# Nanobody variants against dephospho-CoA kinase

The target is the GTP-dependent dephospho-CoA kinase of *Cenarchaeum symbiosum*.

Target sequence: MGTLILDSMVNKEAVLREAPPGTILVTVGDVTSERISGFGMTPLLQIIDGKTRRAAHEPAGPPPDVEIIRCENPAGGISPECIETIRRALGSSSPLRLVVSGEEDLLVIPACIYAPDGAVIMYGQPGRGLVAIHVDAGIRYKAKGLLDSVS

Starting nanobody, numbered sequentially along the chain: QVQLVESGGGMVQPGGSLRLSCAASGFTISDYNMSWVRRAPGKGPEWVSVIYSDGGSTSYADSVEGRFTISRDNAKNTLYLQMNSLKPEDTALYYCARHFGYFPGLLAYWGQGTQVTVSS

A model of the two together, with the target as the first chain:
């Protein structure tokens, strides 16, 4: 299903083992995205809600080579706007930060659907650690089924 | 059809206690990791606690550890959150949430939540 890296074991080397250089990487969640950035890594797509003090009050945005995009996603669902935004973002040749108005957690699902095979989606498992999902046809199939059940 | 119904919220003074309940139907609560999540006014969701399906081990956010206790009653198919030593910053709408089996940590919210207000 995915690889769990326990919180006590999360470091740059562990993350690079799951997502070596050249891997298309997506991060979901403010904490997860900040951890990965703190290791000096730039995902193709960061999906955050921007509720951390740093993200909300920093005078400068992300590094100059990361573009900010936005969508609205009500809690408990996955909006068509955010699905389309993620689909387009995963076709980008340069890094993007998606700032979600609402809840970003369930957006792991469309990320798994539209990311190419071999991409890695990382998100936090509360109380345990960092989950790394290696996208393949099986994961995509399951994500599509979950999308139908959430909508 | 899966349903989660939260109850037990209310107004309480700082230092007080409340016990929240989450009645589940449409699935067996012990088969899934289950969490409490809260949303304070103007803020995004904050994970509070989880109880795991692997025999009931638990984990808590730092902000509530030592004050809150998650538990479940499998015979009643019900999740609980005992909240002690409540603080004004605990004021929030509290939801119970089921984890997806294929994506651990990904949460589904099927209830309306129950409001907890802590003020003097």
């Amino acid at each position: 299903m995915g690889t769990l890296i326990l919180d006590s074991m999360v470091n740059k080397e562990a993350v690079l083992r799951e997502a070596p250089p050249g891997t298309i990487l997506v991060t979901v969640g403010d904490v997860t995205s900040e951890r990965i950035s703190g290791f000096g890594m730039t995902p193709l797509l960061q999906i955050i809600d921007g509720k951390t003090r740093r993200a909300a009050h920093e005078p400068a945005g992300p590094p100059p080579d990361v573009e900010i995009i936005r969508c609205e996603n009500p809690a408990g669902g996955i909006s068509p706007e955010c699905i389309e935004t993620i689909r387009r973002a995963l076709g980008s040749s340069s890094p993007l930060r998606l700032v979600v108005s609402g809840e970003e957690d369930l957006l792991v699902i469309p990320a798994c659907i539209y990311a190419p095979d071999g991409a890695v989606i990382m998100y936090g498992q509360p109380g345990r650690g960092l989950v790394a999902i290696h996208v393949d046809a099986g994961i995509r199939y399951k994500a599509k089924g979950l999308l139908d059940s959430v909508s | 059809q899966v349903q989660l119904v939260e109850s037990g919220g209310g107004m309480v003074q700082p230092g007080g206690s409340l016990r929240l309940s989450c009645a589940a139907s449409g699935f067996t609560i012990s088969d899934y990791n289950m969490s409490w999540v809260r949303r304070a006014p103007g803020k995004g969701p904050e994970w509070v606690s989880v109880i795991y399906s692997d025999g009931g081990s638990t984990s808590y956010a730092d902000s509530v550890e030592g004050r809150f206790t998650i538990s479940r009653d499998n015979a009643k198919n019900t999740l609980y959150l005992q909240m002690n030593s409540l603080k004004p910053e605990d004021t929030a709408l509290y939801y119970c949430a089921r984890h997806f089996g294929y994506f651990p940590g990904l949460l589904a919210y099927w209830g309306q939540g129950t409001q907890v207000t802590v003020s003097s």

All structures and effects described here come from computation, and none has been measured in an experiment.

## CDR3 and the CDR2 contact with target Arg128

Variant 1 makes the replacement Y102E in CDR3 and is less likely to bind than the starting design, by the model. Binder Tyr102 lies against target Met1 and Lys142. Glutamate gives up that aromatic surface, which may be the cost, but the complex is modelled too uncertainly to show where the new side chain goes.

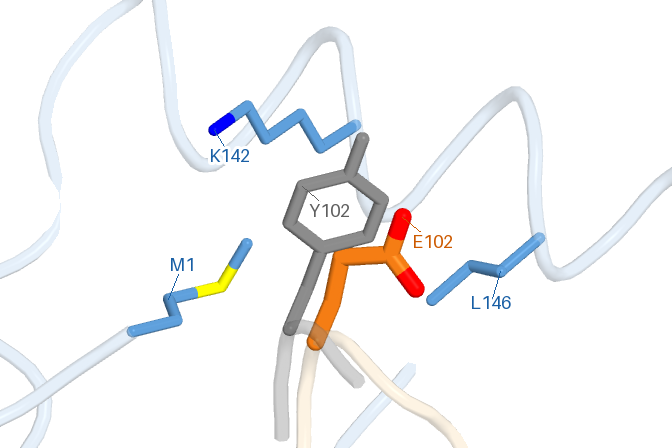
Y102E beside target Met1, Lys142 and Leu146, with the old side chain in gray, the new one in orange and target residues in blue. Throughout, dashed lines are the polar contacts of just the one model drawn; the discussion ignores those that don't recur across predictions.

Variant 2 combines Y52E/G105K/L106V, and the modelled interface deteriorates. In the starting design, Tyr52 of CDR2 rests on target Arg128, while in CDR3 Gly105 skims target residues 123 to 126 and binder Leu106 sits against target Asp105, Leu106, Val108 and Ile109. The variant adds two charges and shortens a hydrophobic side chain. It has no reliable placement, and no single replacement can be blamed.

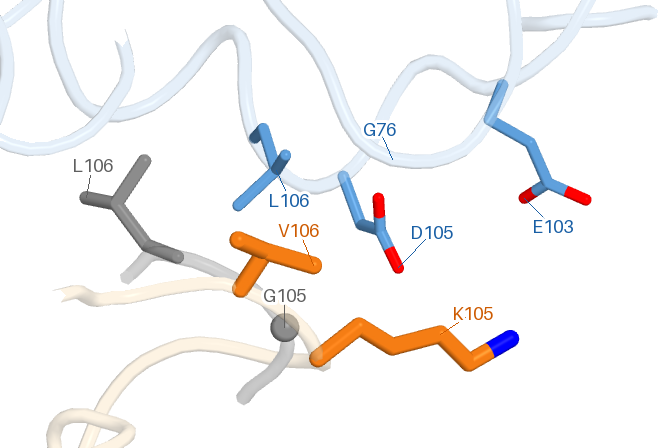
L106V and G105K, with the old binder laid onto the new pose, near target Gly76, Glu103, Asp105 and Leu106.

Variant 3 carries L107F in CDR3, which is expected to hurt. Binder Leu107 only grazes target Leu106. A rigid ring may be hard to fit at this margin, though the modelled arrangement is too doubtful to confirm it.

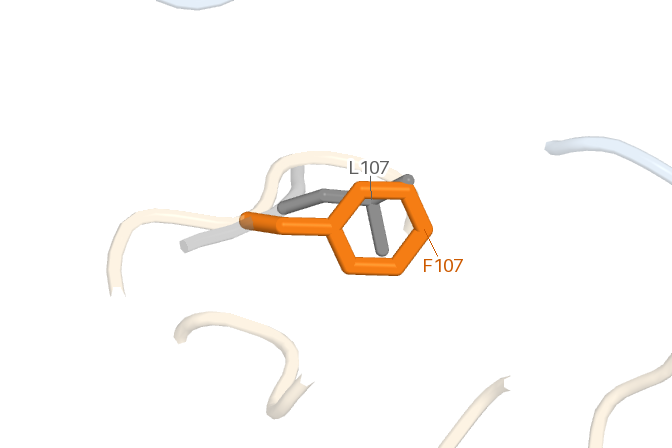
L107F, with no target residue close enough to be drawn.

Variant 4, Y52D/S57G/F103L, is about as likely to bind as the starting design, by the model. Before the change, binder Tyr52 and, more faintly, Ser57 touch target Arg128, and Phe103 of CDR3 fits among target Cys112, Ile133, Ala143 and Leu146. Aspartate could pair with the arginine and leucine remains hydrophobic, but without a dependable pose these are guesses. The replacements are not kept.

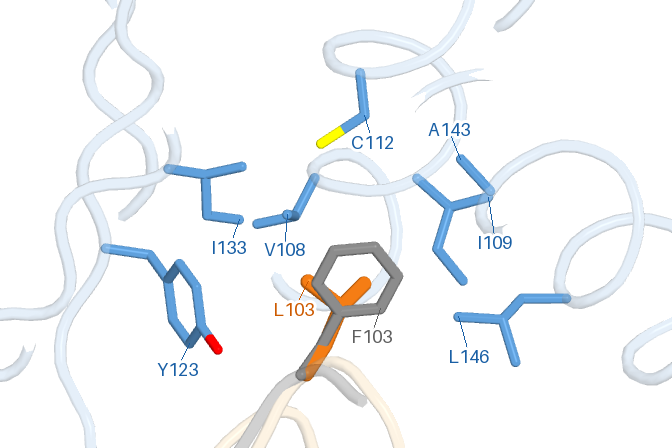
F103L among target Val108, Ile109, Cys112, Tyr123, Ile133, Ala143 and Leu146.

With F100L/P104W/L107I, all in CDR3, the modelled interface of variant 5 deteriorates. Binder Phe100 normally covers target Leu106, Leu146 and Val150, and the backbone of Pro104 hydrogen bonds to target Tyr123. A smaller residue at 100 may cover less of these helical residues, and tryptophan in place of proline may reshape the loop. The new contacts are uncertain, and the starting design remains the current lead.

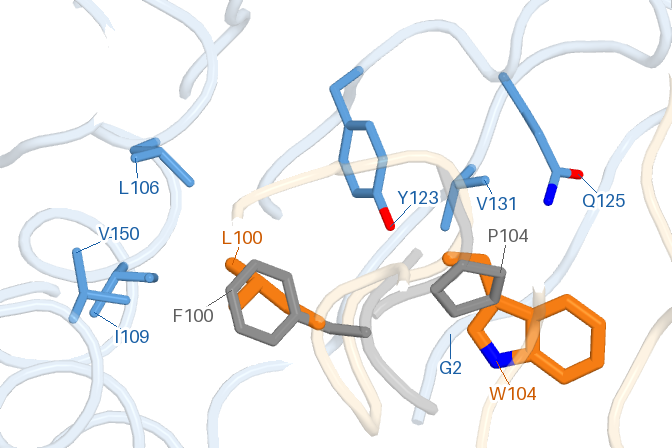
F100L and P104W with target residues including Leu106, Ile109, Tyr123, Gln125 and Val150.

Variant 6 brings together Y52F/Y102E/L107M, and the modelled interface improves. Binder Phe52 still lies on target Arg128, so that contact does not need the tyrosine hydroxyl. Glu102 exchanges the tyrosine's packing against target Met1 and Lys142 for a hydrogen bond between its own backbone and that of Met1. Met107 brushes target Leu106 and Pro126.

Y102E was unfavorable alone, so either its effect depends on its companions or they outweigh it. All three replacements are carried forward in the current lead.

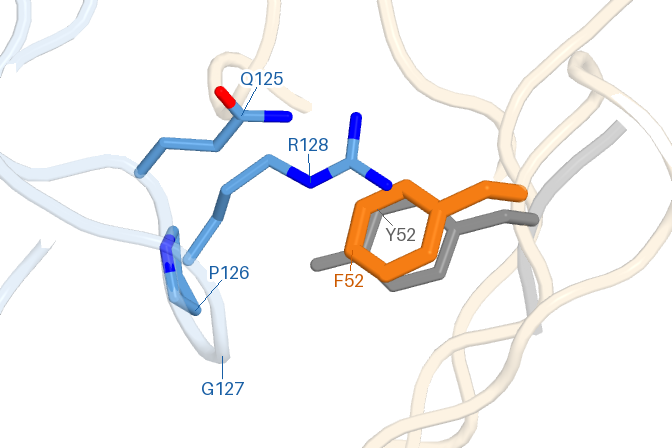
Y52F beside target Gln125, Pro126, Gly127 and Arg128.

Variant 7 adds F52L/S59Q/F100I, a set that is expected to hurt. In CDR2, Leu52 loses the ring's contact with target Arg128, and Gln59 loses the serine's hydrogen bond to the backbone of target Gly127. Ile100 reaches only target Leu146, whereas Phe100 also spans Leu106, Ile109 and Val150.

The whole binder shifts. Its framework Arg39 now bonds to the backbone of target Arg53 and Arg54, while binder Pro45, Trp47 and Glu102 lose their respective contacts with target Glu103, Gly127 and Met1. The two rings and the serine may together hold the original position, but their shares cannot be separated.

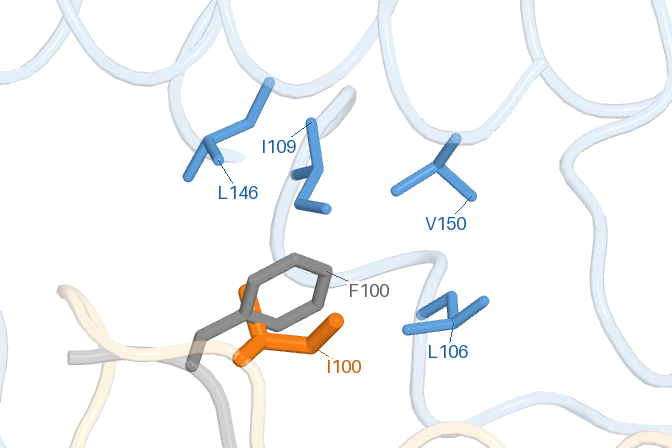
F100I against target Leu106, Ile109, Leu146 and Val150.

## The CDR3 flanks and the target segment from Tyr123 to Arg128

Variant 8 makes the single CDR3 replacement G101K and is far more likely to bind, by the model. Neither glycine nor lysine has a lasting contact with the target here, so the contacts do not explain the gain. Lysine might restrict a flexible loop or balance the charge of neighboring Glu102. This variant becomes the current lead.

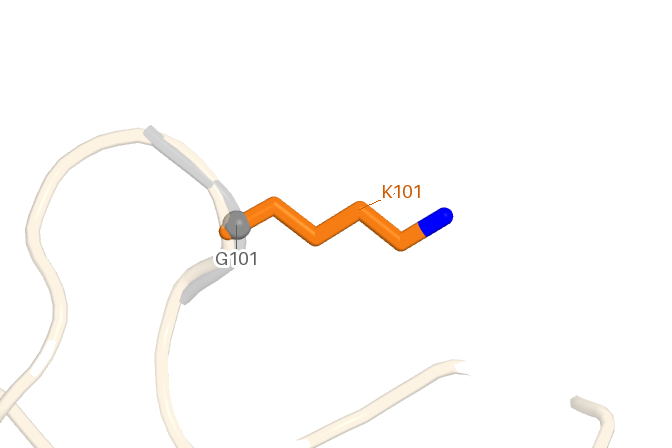
G101K, with no target residue near enough to appear.

In variant 9, N33S/F52Y/G105S, the modelled interface deteriorates sharply. In the current lead, Asn33 of CDR1 lightly meets target Gln125, Phe52 rests on target Arg128, and Gly105 lies along target residues 123 to 126. The variant cannot be placed with confidence. Tyrosine at 52 reaches Arg128 in the starting design, which makes crowding at 105 a more plausible suspect, although this combination cannot establish that.

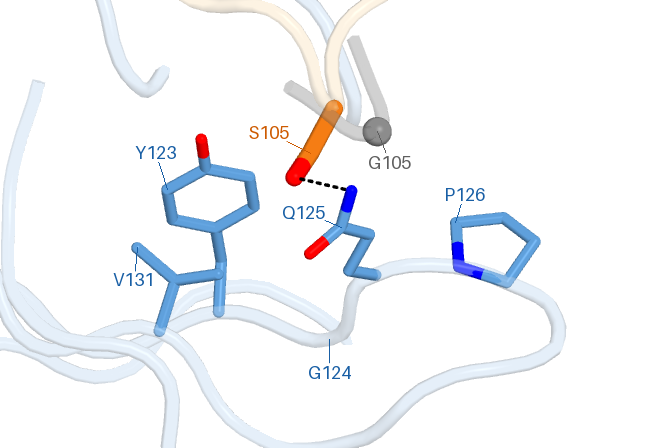
G105S beside target Tyr123, Gly124, Gln125, Pro126 and Val131.

Variant 10 carries M107I, which is expected to help slightly. Methionine makes glancing contact with target Asp105, Leu106 and Pro126, and isoleucine only with Leu106, so the benefit is probably indirect. Elsewhere, binder Ser57 gains a hydrogen bond to target Arg128, Phe103 meets target Tyr123, and binder Leu106 meets target Asp105.

In exchange, the binder loses the salt bridge from Arg39 to target Glu103, the contact of Phe103 with target Ala143, and the backbone bond from Pro104 to target Tyr123. This trade fits the small size of the gain. Ile107 joins the current lead, even though it was part of the unfavorable set in variant 5.

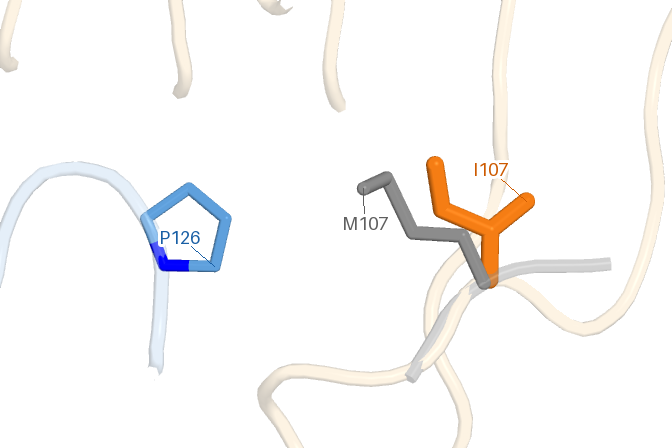
M107I near target Pro126.

Variant 11, S59L/K101W/G105N, is far less likely to bind, by the model. Leucine lacks the hydroxyl with which Ser59 bonds to target Gly127, tryptophan removes the favorable Lys101, and asparagine adds bulk where Gly105 runs beside target residues 123 to 126. Any of these could contribute, and there is no trustworthy pose to distinguish them.

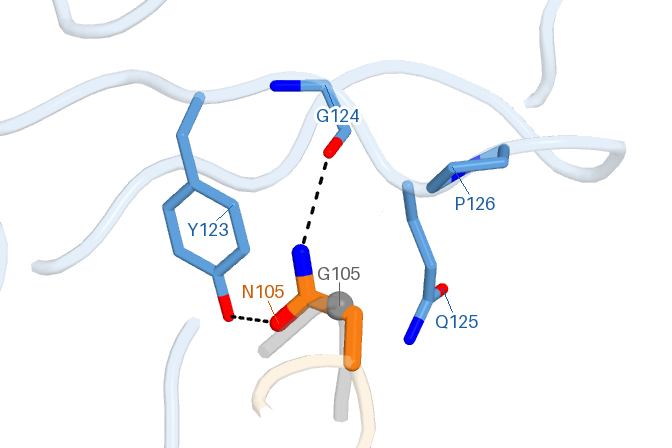
G105N alongside target Tyr123, Gly124, Gln125 and Pro126.

Variant 12 changes only CDR2, with S59H, and the modelled interface deteriorates. Histidine still touches target Gly127 but does not make the serine's hydrogen bond to its backbone. Binder Phe52 gains contact with Gly127 as Trp47 loses it, Ser57 lets go of target Arg128, and Phe100 parts from target Leu106. A small hydroxyl side chain seems better matched to this loop backbone than a ring.

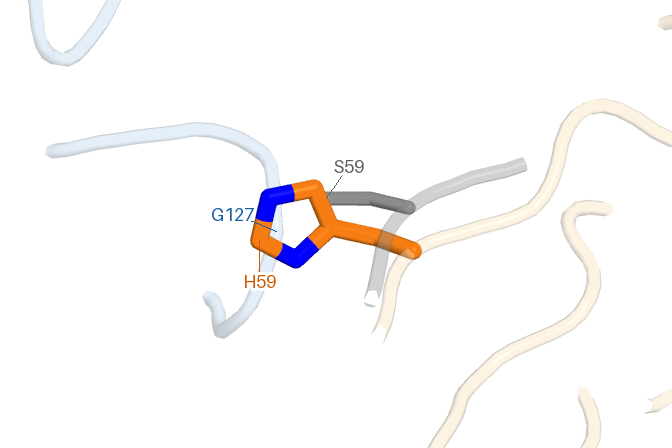
S59H next to target Gly127.

## CDR3 between the target's helices and strands

Variant 13 introduces L106I in the binder, which is expected to hurt greatly. Leucine contacts target Asp105, Leu106, Val108, Ile109 and Tyr123, and isoleucine keeps all of these except Ile109. Binder Arg39 regains its salt bridge with target Glu103, but Pro45 leaves that residue and Ser57 loses its bond to target Arg128. The two side chains are the same size, so branching next to the backbone probably fits poorly here, though the contact changes look modest for so large an effect.

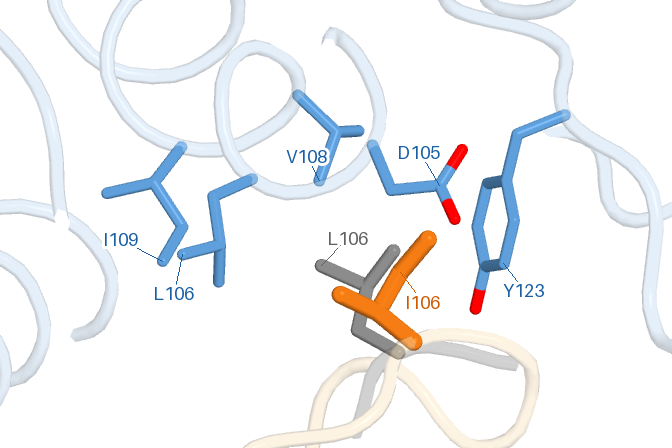
Binder L106I among target Asp105, Leu106, Val108, Ile109 and Tyr123.

With F103V, variant 14 is less likely to bind, by the model. Phe103 fills a largely hydrophobic pocket formed by target Met1, Val108, Ile109, Cys112, Tyr123, Ile133 and Leu146, of which valine reaches only Met1. Binder Pro104 recovers its backbone bond to target Tyr123, but binder Ser57, Phe100 and Leu106 lose contacts with target Arg128, Leu106 and Ile109, respectively. Valine appears too short for the pocket. The longer leucine of variant 4 came with no net penalty, although it was not tried alone.

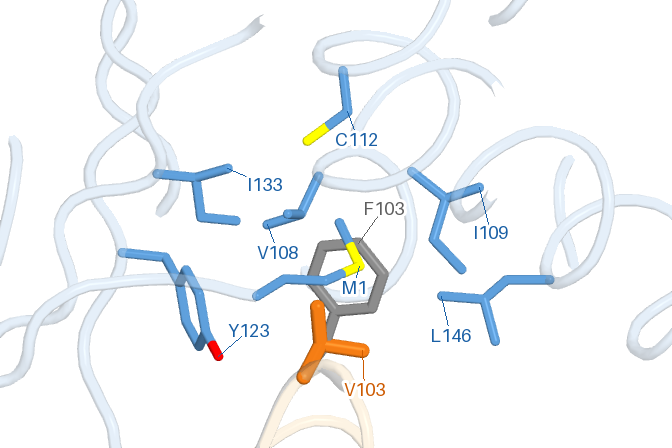
F103V among target Met1, Val108, Ile109, Cys112, Tyr123, Ile133 and Leu146.

Variant 15 makes G105S on its own, and the modelled interface deteriorates severely. Serine has more local contact than glycine, pressing against target Tyr123 and Gln125 and hydrogen bonding to the latter. Its neighbors lose out, however: Glu102 drops its backbone bond to target Met1, Phe103 leaves target Tyr123 while gaining Ala143, and Pro104 leaves target Gln125. Framework Lys43 also comes near target Arg53, another positive charge.

Even a small side chain at 105 seems to displace the loop, costing more than the new hydrogen bond returns. That reading also fits variants 2, 9 and 11, each of which replaces this glycine.

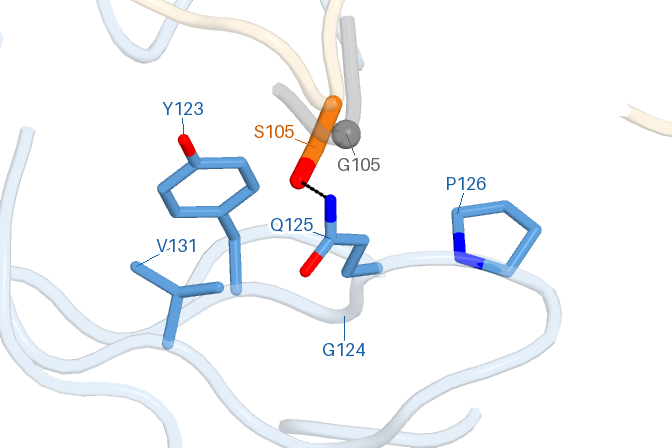
G105S with target Tyr123, Gly124, Gln125, Pro126 and Val131.

## The interface as a whole

The best design is variant 10, which differs from the start by Y52F/G101K/Y102E/L107I. By the model it is far more likely to bind than the starting nanobody, and its interface is predicted with moderate confidence.

Final sequence: QVQLVESGGGMVQPGGSLRLSCAASGFTISDYNMSWVRRAPGKGPEWVSVIFSDGGSTSYADSVEGRFTISRDNAKNTLYLQMNSLKPEDTALYYCARHFKEFPGLIAYWGQGTQVTVSS

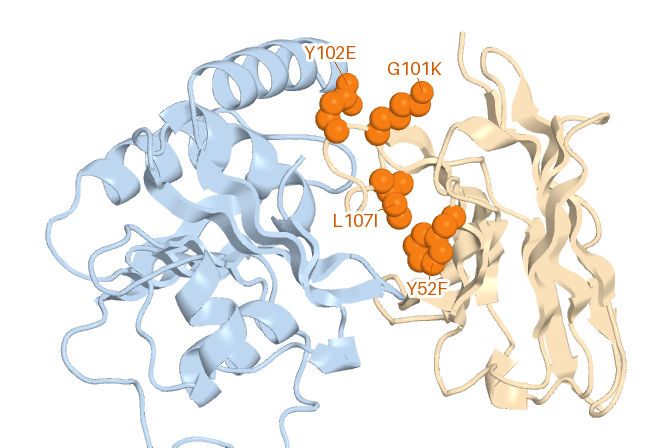
The whole final complex, with the target in pale blue, the binder in pale orange and the side chains that differ from the start as orange spheres.

The predictions favor a hydrophobic CDR3 with closely matched shapes. Binder Phe100 spreads over target Leu106, Ile109, Leu146 and Val150. Position 103 suits a large hydrophobic side chain such as phenylalanine, able to reach target Cys112 and Ile133, and position 106 suits leucine, which lies along the target helix from Asp105 to Ile109. Around these anchors, the model prefers glycine at 105, lysine at 101 and, by a small margin, isoleucine over methionine at 107. Glu102 bonds through its backbone to target Met1 and is supported only in combination with other replacements.

Around target Pro126, Gly127 and Arg128, the favored binder offers an aromatic ring at 52 and a small hydrogen bond donor at 59. Its Asp54 forms a salt bridge with Arg128, and Ser57 adds a hydrogen bond. Framework Trp47 and Pro45 rest on the target's loop and Glu103, respectively, although neither they nor Asp54 were varied.

The predictions argue most strongly against adding a side chain at binder position 105 or putting isoleucine at 106. They also disfavor valine at 103, histidine at 59 and, in the starting design, phenylalanine at 107.